The target is human protein SPO16 homolog.

Target sequence: MAESGKEKIKWTTTIIISSSLKSYEVATALENRSHKVRYSDSVENGSIIFSLSGVAFLLMDTKECLLSTEEIFLAKIEKFINIHQNSFLVLSAALHGPEEWKLMFRIQQRFLGCNLRILPVHNTVNAINLMCTIAKTTSKPYIDSICYRMITAKAYIIEQSPVWKTLQKIKLNSDSVNPN

Starting nanobody, numbered sequentially along its chain: QVQLQESGGGLVQPGGSLRLSCAASGFDFEYNPMYWVRQAPEKGLEWVSTITDRLGKPYYKDSVKGRFTVSRDNAKNTLYLQMNSLKPEDAAQYYCAKVRGRWFSDPSNDDDPYYRGQGTQVTVSS

Predicted complex (target, then binder):
Amino acid sequence: MAESGKEKIKWTTTIIISSSLKSYEVATALENRSHKVRYSDSVENGSIIFSLSGVAFLLMDTKECLLSTEEIFLAKIEKFINIHQNSFLVLSAALHGPEEWKLMFRIQQRFLGCNLRILPVHNTVNAINLMCTIAKTTSKPYIDSICYRMITAKAYIIEQSPVWKTLQKIKLNSDSVNPN
Amino acid sequence: QVQLQESGGGLVQPGGSLRLSCAASGFDFEYNPMYWVRQAPEKGLEWVSTITDRLGKPYYKDSVKGRFTVSRDNAKNTLYLQMNSLKPEDAAQYYCAKVRGRWFSDPSNDDDPYYRGQGTQVTVSS
């Protein structure tokens, strides 16, 4: 993967972050990784958009979803999907207890046939690593010369990714009320 | 420091009206969705209404649709709940609420996931 870059192994990109995330650890960490971060009031609260990669992430907290009705958070996700062709939901604490697990499964089931990938995360480092890995794999500045080699490995990367492996664990845990 | 202060409760006859207010401080009110929840004696916390951030799209529990109206004044950092056609089953302690520790809070250590005020009592009796 370190083919020719001037930092040799360092990838940087442009990221649009909702103003709602300003001063949060996730935004600060992306700035500290030398990415060009722009804040916007024009995007949905909780959005992180890798514009050059064509992928968009919606950050949602399970506590926020559990405070109100399912209808409200599903509508927010649906609106996001309708705006962004390659959408990811970064969902905090989805595997903590039975209520969070049921919510996570409900979201997965509701949007399974949609262009939405669900990323259950337990900390900021995990979330940033997943988002950057996904965006780097689809980054348009690397497409011309590197993309051909990565296209055949794309299915392999997805199958080995923490996202795919985490989703398989969720399916295996769908039949029990014994929370972790 | 986040602070929420509810007011406007009281005693009212069935069919009457009350307007609840919630003064908010210590956070960026305009960019946070706000919630009304209530708790009757010997019952759990019940969701009543939500208003989204910024322009304020309202959502309501089915049993209060058409009778209650949630609104926000972002310039005054104030959340409102207009309650009309009150019924005895609406009697409860009403709270405005905001989610605590958004974005990757540690759930194993999160004993109180919401900020809410002291509440304001709504009593409906003849």
């Amino acid at each position: 993967m370190a083919e020719s870059g001037k930092e040799k192994i360092k990838w940087t990109t442009t990221i649009i972050i909702s103003s709602s995330l300003k001063s949060y650890e996730v935004a600060t960490a992306l700035e500290n990784r030398s990415h060009k971060v722009r804040y916007s009031d024009s995007v949905e609260n909780g959005s992180i958009i890798f514009s050059l990669s064509g992928v968009a992430f919606l950050l949602m907290d399970t506590k926020e979803c559990l405070l109100s009705t399912e209808e409200i958070f599903l509508a927010k996700i649906e609106k996001f999907i309708n705006i962004h062709q390659n959408s990811f939901l970064v969902l905090s604490a989805a595997l903590h207890g039975p209520e969070e697990w049921k919510l996570m499964f409900r979201i997965q089931q509701r949007f399974l046939g949609c262009n939405l990938r669900i990323l259950p995360v337990h900390n900021t480092v995990n979330a940033i690593n997943l988002m950057c890995t996904i965006a780097k794999t689809t980054s348009k500045p690397y497409i011309d010369s590197i993309c051909y080699r990565m296209i055949t490995a794309k299915a392999y990367i997805i199958e080995q990714s923490p996202v795919w492996k985490t989703l398989q664990k969720i399916k295996l845990n769908s039949d029990s009320v014994n929370p972790n | 420091q986040v602070q929420l202060q509810e007011s406007g409760g009281g005693l009212v006859q069935p069919g009457g009206s009350l307007r609840l207010s919630c003064a908010a401080s210590g956070f960026d009110f305009e960019y946070n969705p706000m919630y009304w929840v209530r708790q009757a004696p010997e019952k759990g916390l019940e969701w009543v209404s939500t208003i989204t951030d910024r322009l304020g799209k309202p959502y309501y529990k089915d049993s209060v649709k058409g009778r209650f109206t949630v609104s926000r004044d972002n310039a005054k950092n104030t959340l409102y709940l207009q309650m009309n056609s009150l019924k005895p089953e609406d009697a409860a302690q009403y709270y405005c609420a905001k989610v605590r520790g958004r974005w990757f809070s540690d759930p194993s250590n999160d004993d109180d996931p919401y900020y809410r005020g002291q509440g304001t009592q709504v009593t409906v009796s003849s």

All structures and binding effects here are predicted by computation, and none is measured.

## Variant 1: R102→T

Problem: What happens if the binder's long, charged R102 in CDR3 becomes a small, neutral threonine?

Solution: Computed binding stays equally poor. Neither design has a reliable placement on the target, so there are no contacts to compare. The start remains the reference, our best design so far.

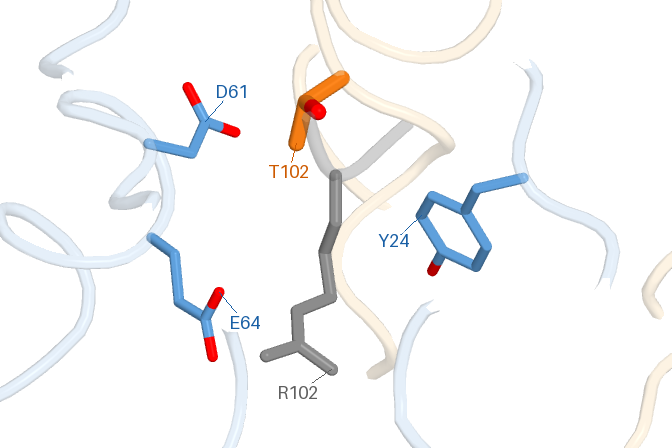
R102→T, with the old side chain gray, the new one orange, and target Y24, D61 and E64 blue. In every panel, a dashed line is a polar contact in that particular model; the text goes by what most predictions agree on, which may be fewer bonds.

## Variant 2: R102→N

Problem: Does an amide at the same position, R102→N, behave differently?

Solution: The prediction is just as poor, and the binder still has no dependable pose. R102 stays.

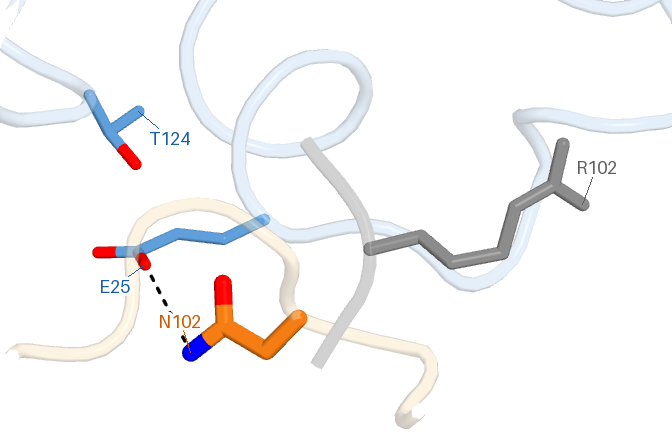
R102→N with target E25 and T124, the old binder overlaid on the new pose.

## Variant 3: S108→W

Problem: How does a large aromatic ring further along CDR3, S108→W, fare?

Solution: It comes out ahead in the prediction and becomes the reference. The binder now has a credible pose, yet W108 makes no consistent target contact, so direct contacts do not explain the gain.

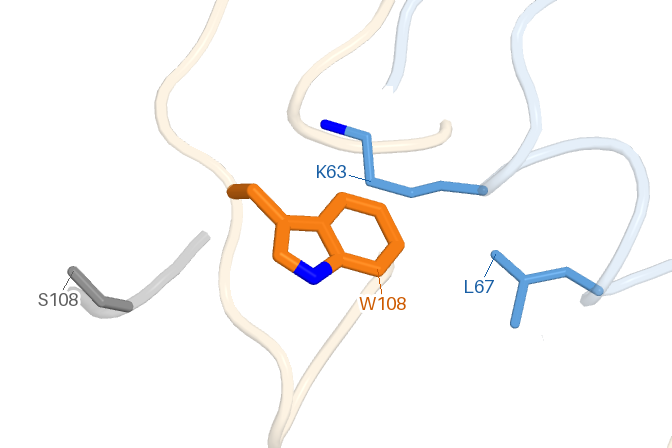
S108→W with target K63 and L67, the old binder overlaid on the new pose.

## Variant 4: R102→L, W108→S, Y114→G

Problem: What do you expect from combining R102→L, W108→S and Y114→G in CDR3?

Solution: Computed binding goes down sharply. In the reference, binder R102 grazes target D61 and binder Y114 rests against target L67; the variant has no reliable pose. Undoing the tryptophan mutation plausibly contributes, but the three effects cannot be separated.

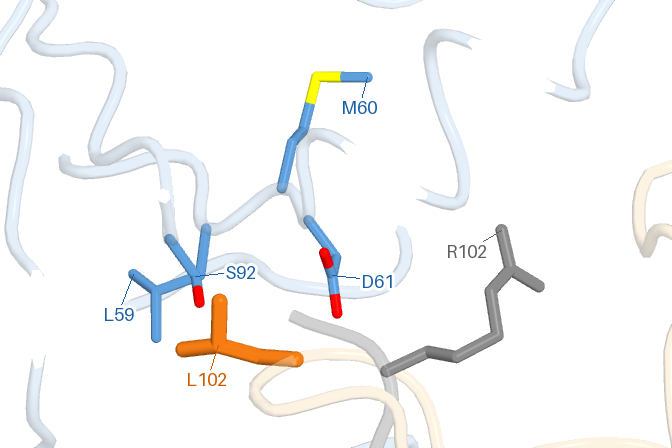
R102→L with target L59, M60, D61 and S92, the old binder overlaid on the new pose.

## Variant 5: T52→S, F104→P

Problem: What if T52→S in CDR2 accompanies F104→P in CDR3?

Solution: This is expected to be a much weaker binder, and the reference stands. Neither original residue steadily touches the target, yet the pose becomes uncertain. Proline may distort the loop by restricting its backbone, though it is not tested alone.

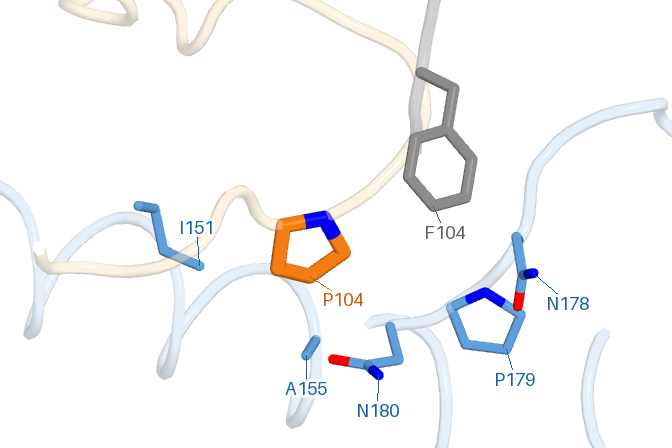
F104→P with target I151, A155, N178, P179 and N180, the old binder overlaid on the new pose.

## Variant 6: F104→H

Problem: And F104→H alone, which offers a smaller, more polar ring?

Solution: The variant comes out behind in the prediction and is set aside. Its placement is unreliable, which the contacts leave unexplained, since binder F104 has no steady partner on the target here.

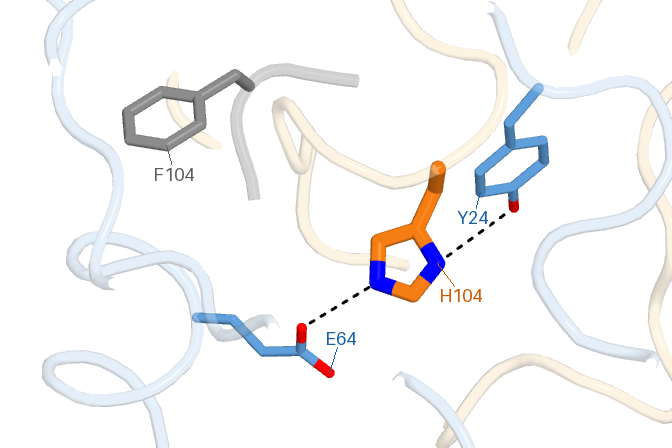
F104→H with target Y24 and E64, the old binder overlaid on the new pose.

## Variant 7: V99→K, W103→L, Y114→Q

Problem: How does CDR3 respond to V99→K, W103→L and Y114→Q together?

Solution: Computed binding goes far down, with no trustworthy pose. In the reference, which we keep, binder W103 lies against a largely hydrophobic target patch: Y24, L59, V90, S92, V121 and A127. Binder V99 meets target E64 and L67, and binder Y114 also meets L67. Shrinking one side chain and making the others more polar probably disrupts this packing.

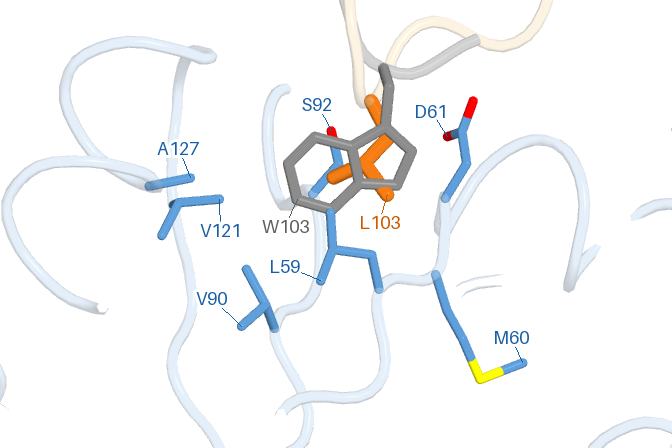
W103→L with target L59, M60, D61, V90, S92, V121 and A127.

## Variant 8: W103→M

Problem: What does a flexible, hydrophobic replacement, W103→M, do on its own?

Solution: It falls far behind in the prediction, so W103 stays. This single mutation is enough to leave the pose uncertain. The target patch apparently needs more than hydrophobicity, perhaps the breadth and rigidity of tryptophan's ring, which leucine also lacks.

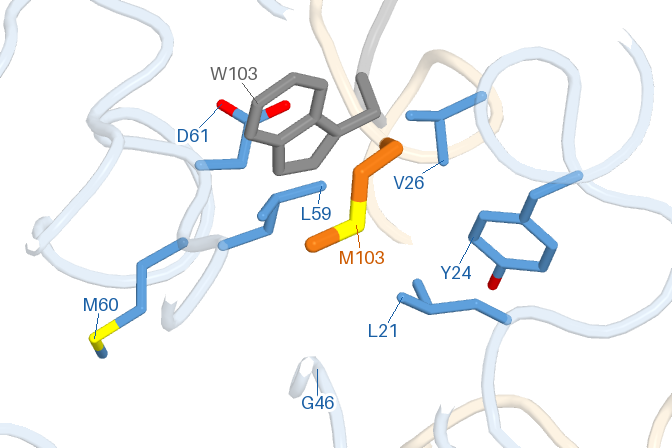
W103→M with target L21, Y24, V26, G46, L59, M60 and D61.

## Variant 9: F104→V, W108→Q

Problem: What follows from replacing two CDR3 rings through F104→V and W108→Q?

Solution: A much weaker binder is expected, and both mutations are dropped. The variant cannot be placed reliably, although neither ring consistently contacts the target in the reference. An effect on loop shape is possible, but the contacts offer no explanation.

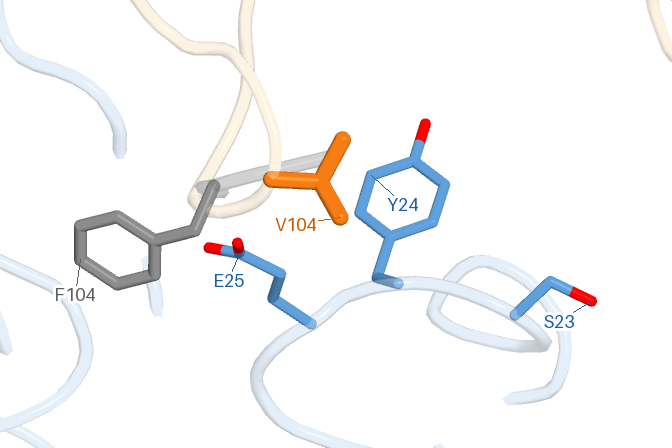
F104→V with target S23, Y24 and E25, the old binder overlaid on the new pose.

## Variant 10: L55→E, R100→K, G101→S

Problem: Where do L55→E in CDR2, with R100→K and G101→S in CDR3, take us?

Solution: Computed binding goes up, and all three enter the reference. Binder position 55 has no steady contact before or after. K100 gains a light touch on target D61, and S101 keeps the one glycine had.

Elsewhere, binder R54 and the backbone of binder Y31 gain hydrogen bonds to target N45, while R54 loses its salt bridge to target D41. The benefit may come from this rearrangement, and no single mutation can claim it.

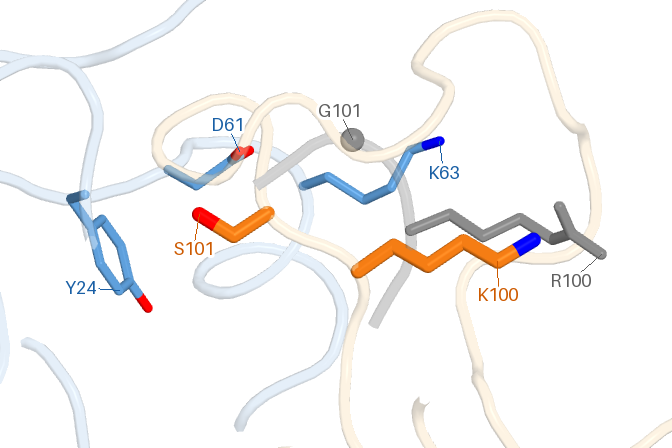
G101→S and R100→K with target Y24, D61 and K63.

## Variant 11: T50→M, W108→Y

Problem: How about a longer side chain in CDR2, T50→M, with a smaller ring in CDR3, W108→Y?

Solution: The pair comes out behind in the prediction and is not kept. Either residue at binder position 50 touches target I72. Binder W108 now leans on target K63, as does its replacement.

Other contacts shift. Binder R102 loses a salt bridge to target D61 and a hydrogen bond to target T62, and binder D53 loses its packing against target N45. The gains, including a restored salt bridge from binder R54 to target D41, apparently do not compensate.

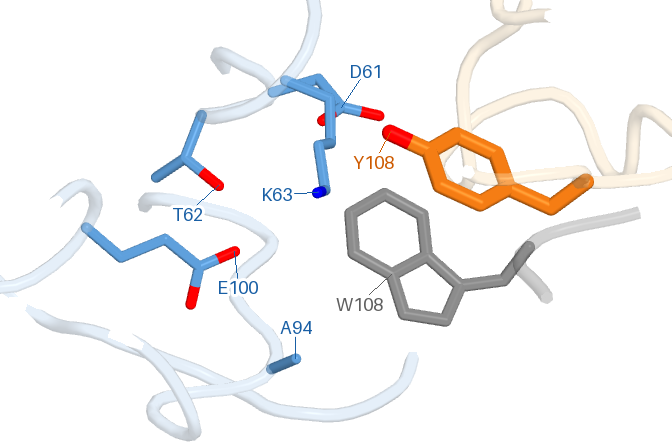
W108→Y with target D61, T62, K63, A94 and E100.

## Variant 12: P33→N, Y59→I

Problem: What is the effect of P33→N in CDR1 with Y59→I in CDR2?

Solution: This variant is expected to be a stronger binder and becomes the reference. Binder P33 only brushes target E64, whereas the amide-bearing N33 forms a hydrogen bond with it. Binder position 59 keeps target I72 and trades E71 for T69. The new bond is a plausible cause, though neither mutation is isolated.

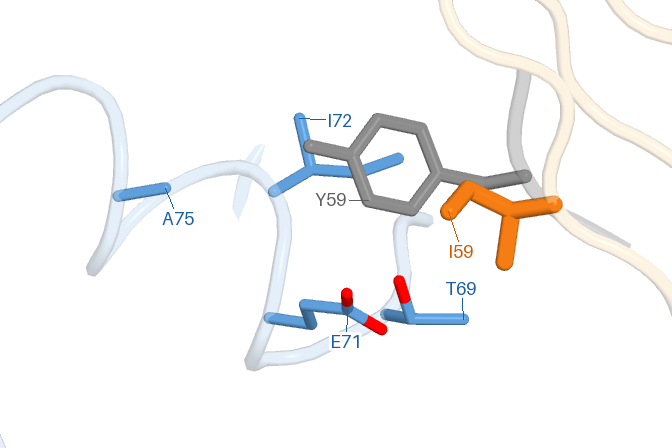
Y59→I with target T69, E71, I72 and A75.

## Variant 13: I59→Y, F104→S

Problem: What if I59→Y restores the CDR2 tyrosine while F104→S puts a small polar residue in CDR3?

Solution: Computed binding goes up greatly, giving a new reference. Binder Y59 again lies against target E71 and I72. Binder F104 by now contacts target Y24, and serine preserves that contact. Binder Y35 gains packing against target E64, and binder R102 against target A94, although binder D53 comes near the like-charged target E44.

Serine may let the loop settle in a way that proline, histidine and valine do not. However, those appear in an earlier background, and the tyrosine may contribute here.

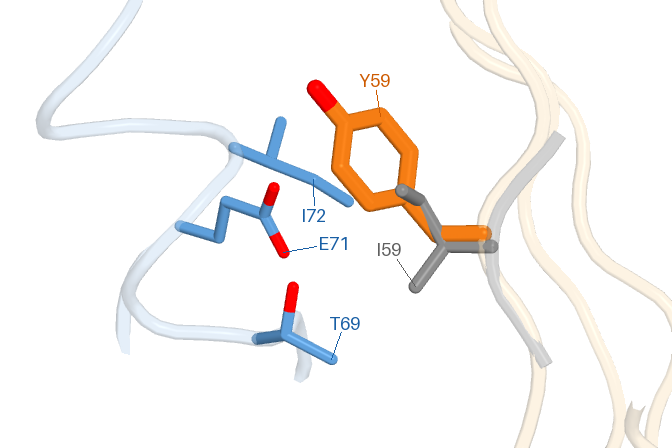
I59→Y with target T69, E71 and I72.

## Variant 14: N109→D

Problem: Does adding a negative charge to CDR3 through N109→D matter?

Solution: The prediction is about level, so N109 stays. Neither side chain steadily engages the target. Binder S101 gains packing against target D61, and binder R102 a hydrogen bond to the backbone of target H122, without evident benefit.

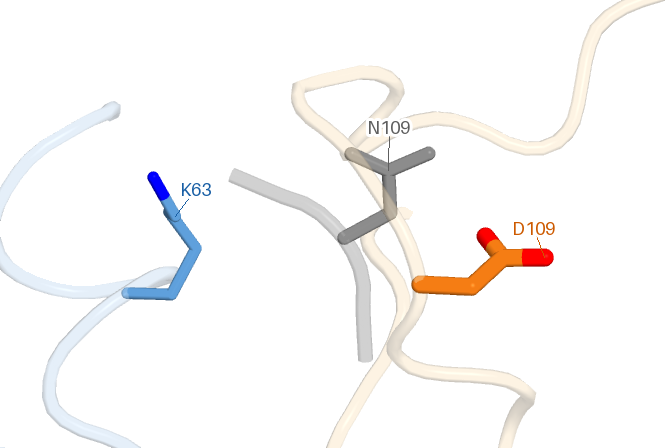
N109→D with target K63.

## The resulting design

Variant 13 is the best overall, far ahead of the start in the prediction and with a confidently modelled interface. It carries P33→N, L55→E, R100→K, G101→S, F104→S and S108→W.

Final sequence: QVQLQESGGGLVQPGGSLRLSCAASGFDFEYNNMYWVRQAPEKGLEWVSTITDREGKPYYKDSVKGRFTVSRDNAKNTLYLQMNSLKPEDAAQYYCAKVKSRWSSDPWNDDDPYYRGQGTQVTVSS

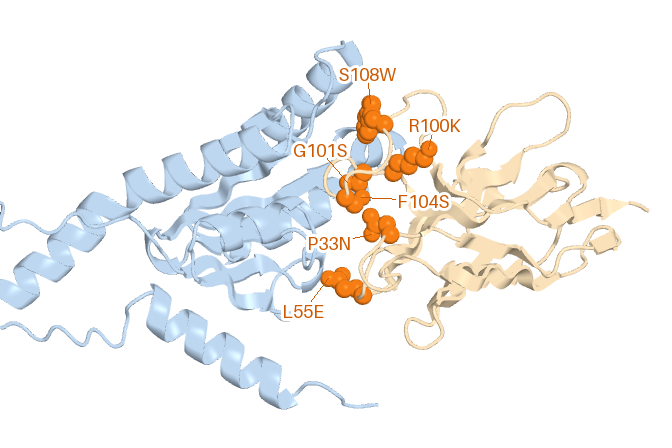
The final complex, with the target pale blue, the binder pale orange and side chains that differ from the start as orange spheres.

So what does this target want? The predictions favor tryptophan at binder position 103, covering the hydrophobic patch and hydrogen bonding to the backbone of target M60. They also favor nonpolar surface around target L67, supplied by binder V99, P113 and Y114, and around target T69 and I72, supplied by binder W47, T50 and Y59.

Polar partners complete the modelled interface, though their individual contributions are not established. Binder N33 and Y35 hydrogen bond to target E64, and the backbone of binder R102 to target D61. Binder Y31 and the positive R54 engage target D41, binder D53 and R54 bond to target N45, and the negative binder E55 pairs with target K79.

Within CDR3, the predictions favor tryptophan at 108 and accommodate serine at 104 alongside Y59. They argue against methionine at 103, histidine at 104 in the background tested, and combinations that remove the rings at 103, 108 or 114.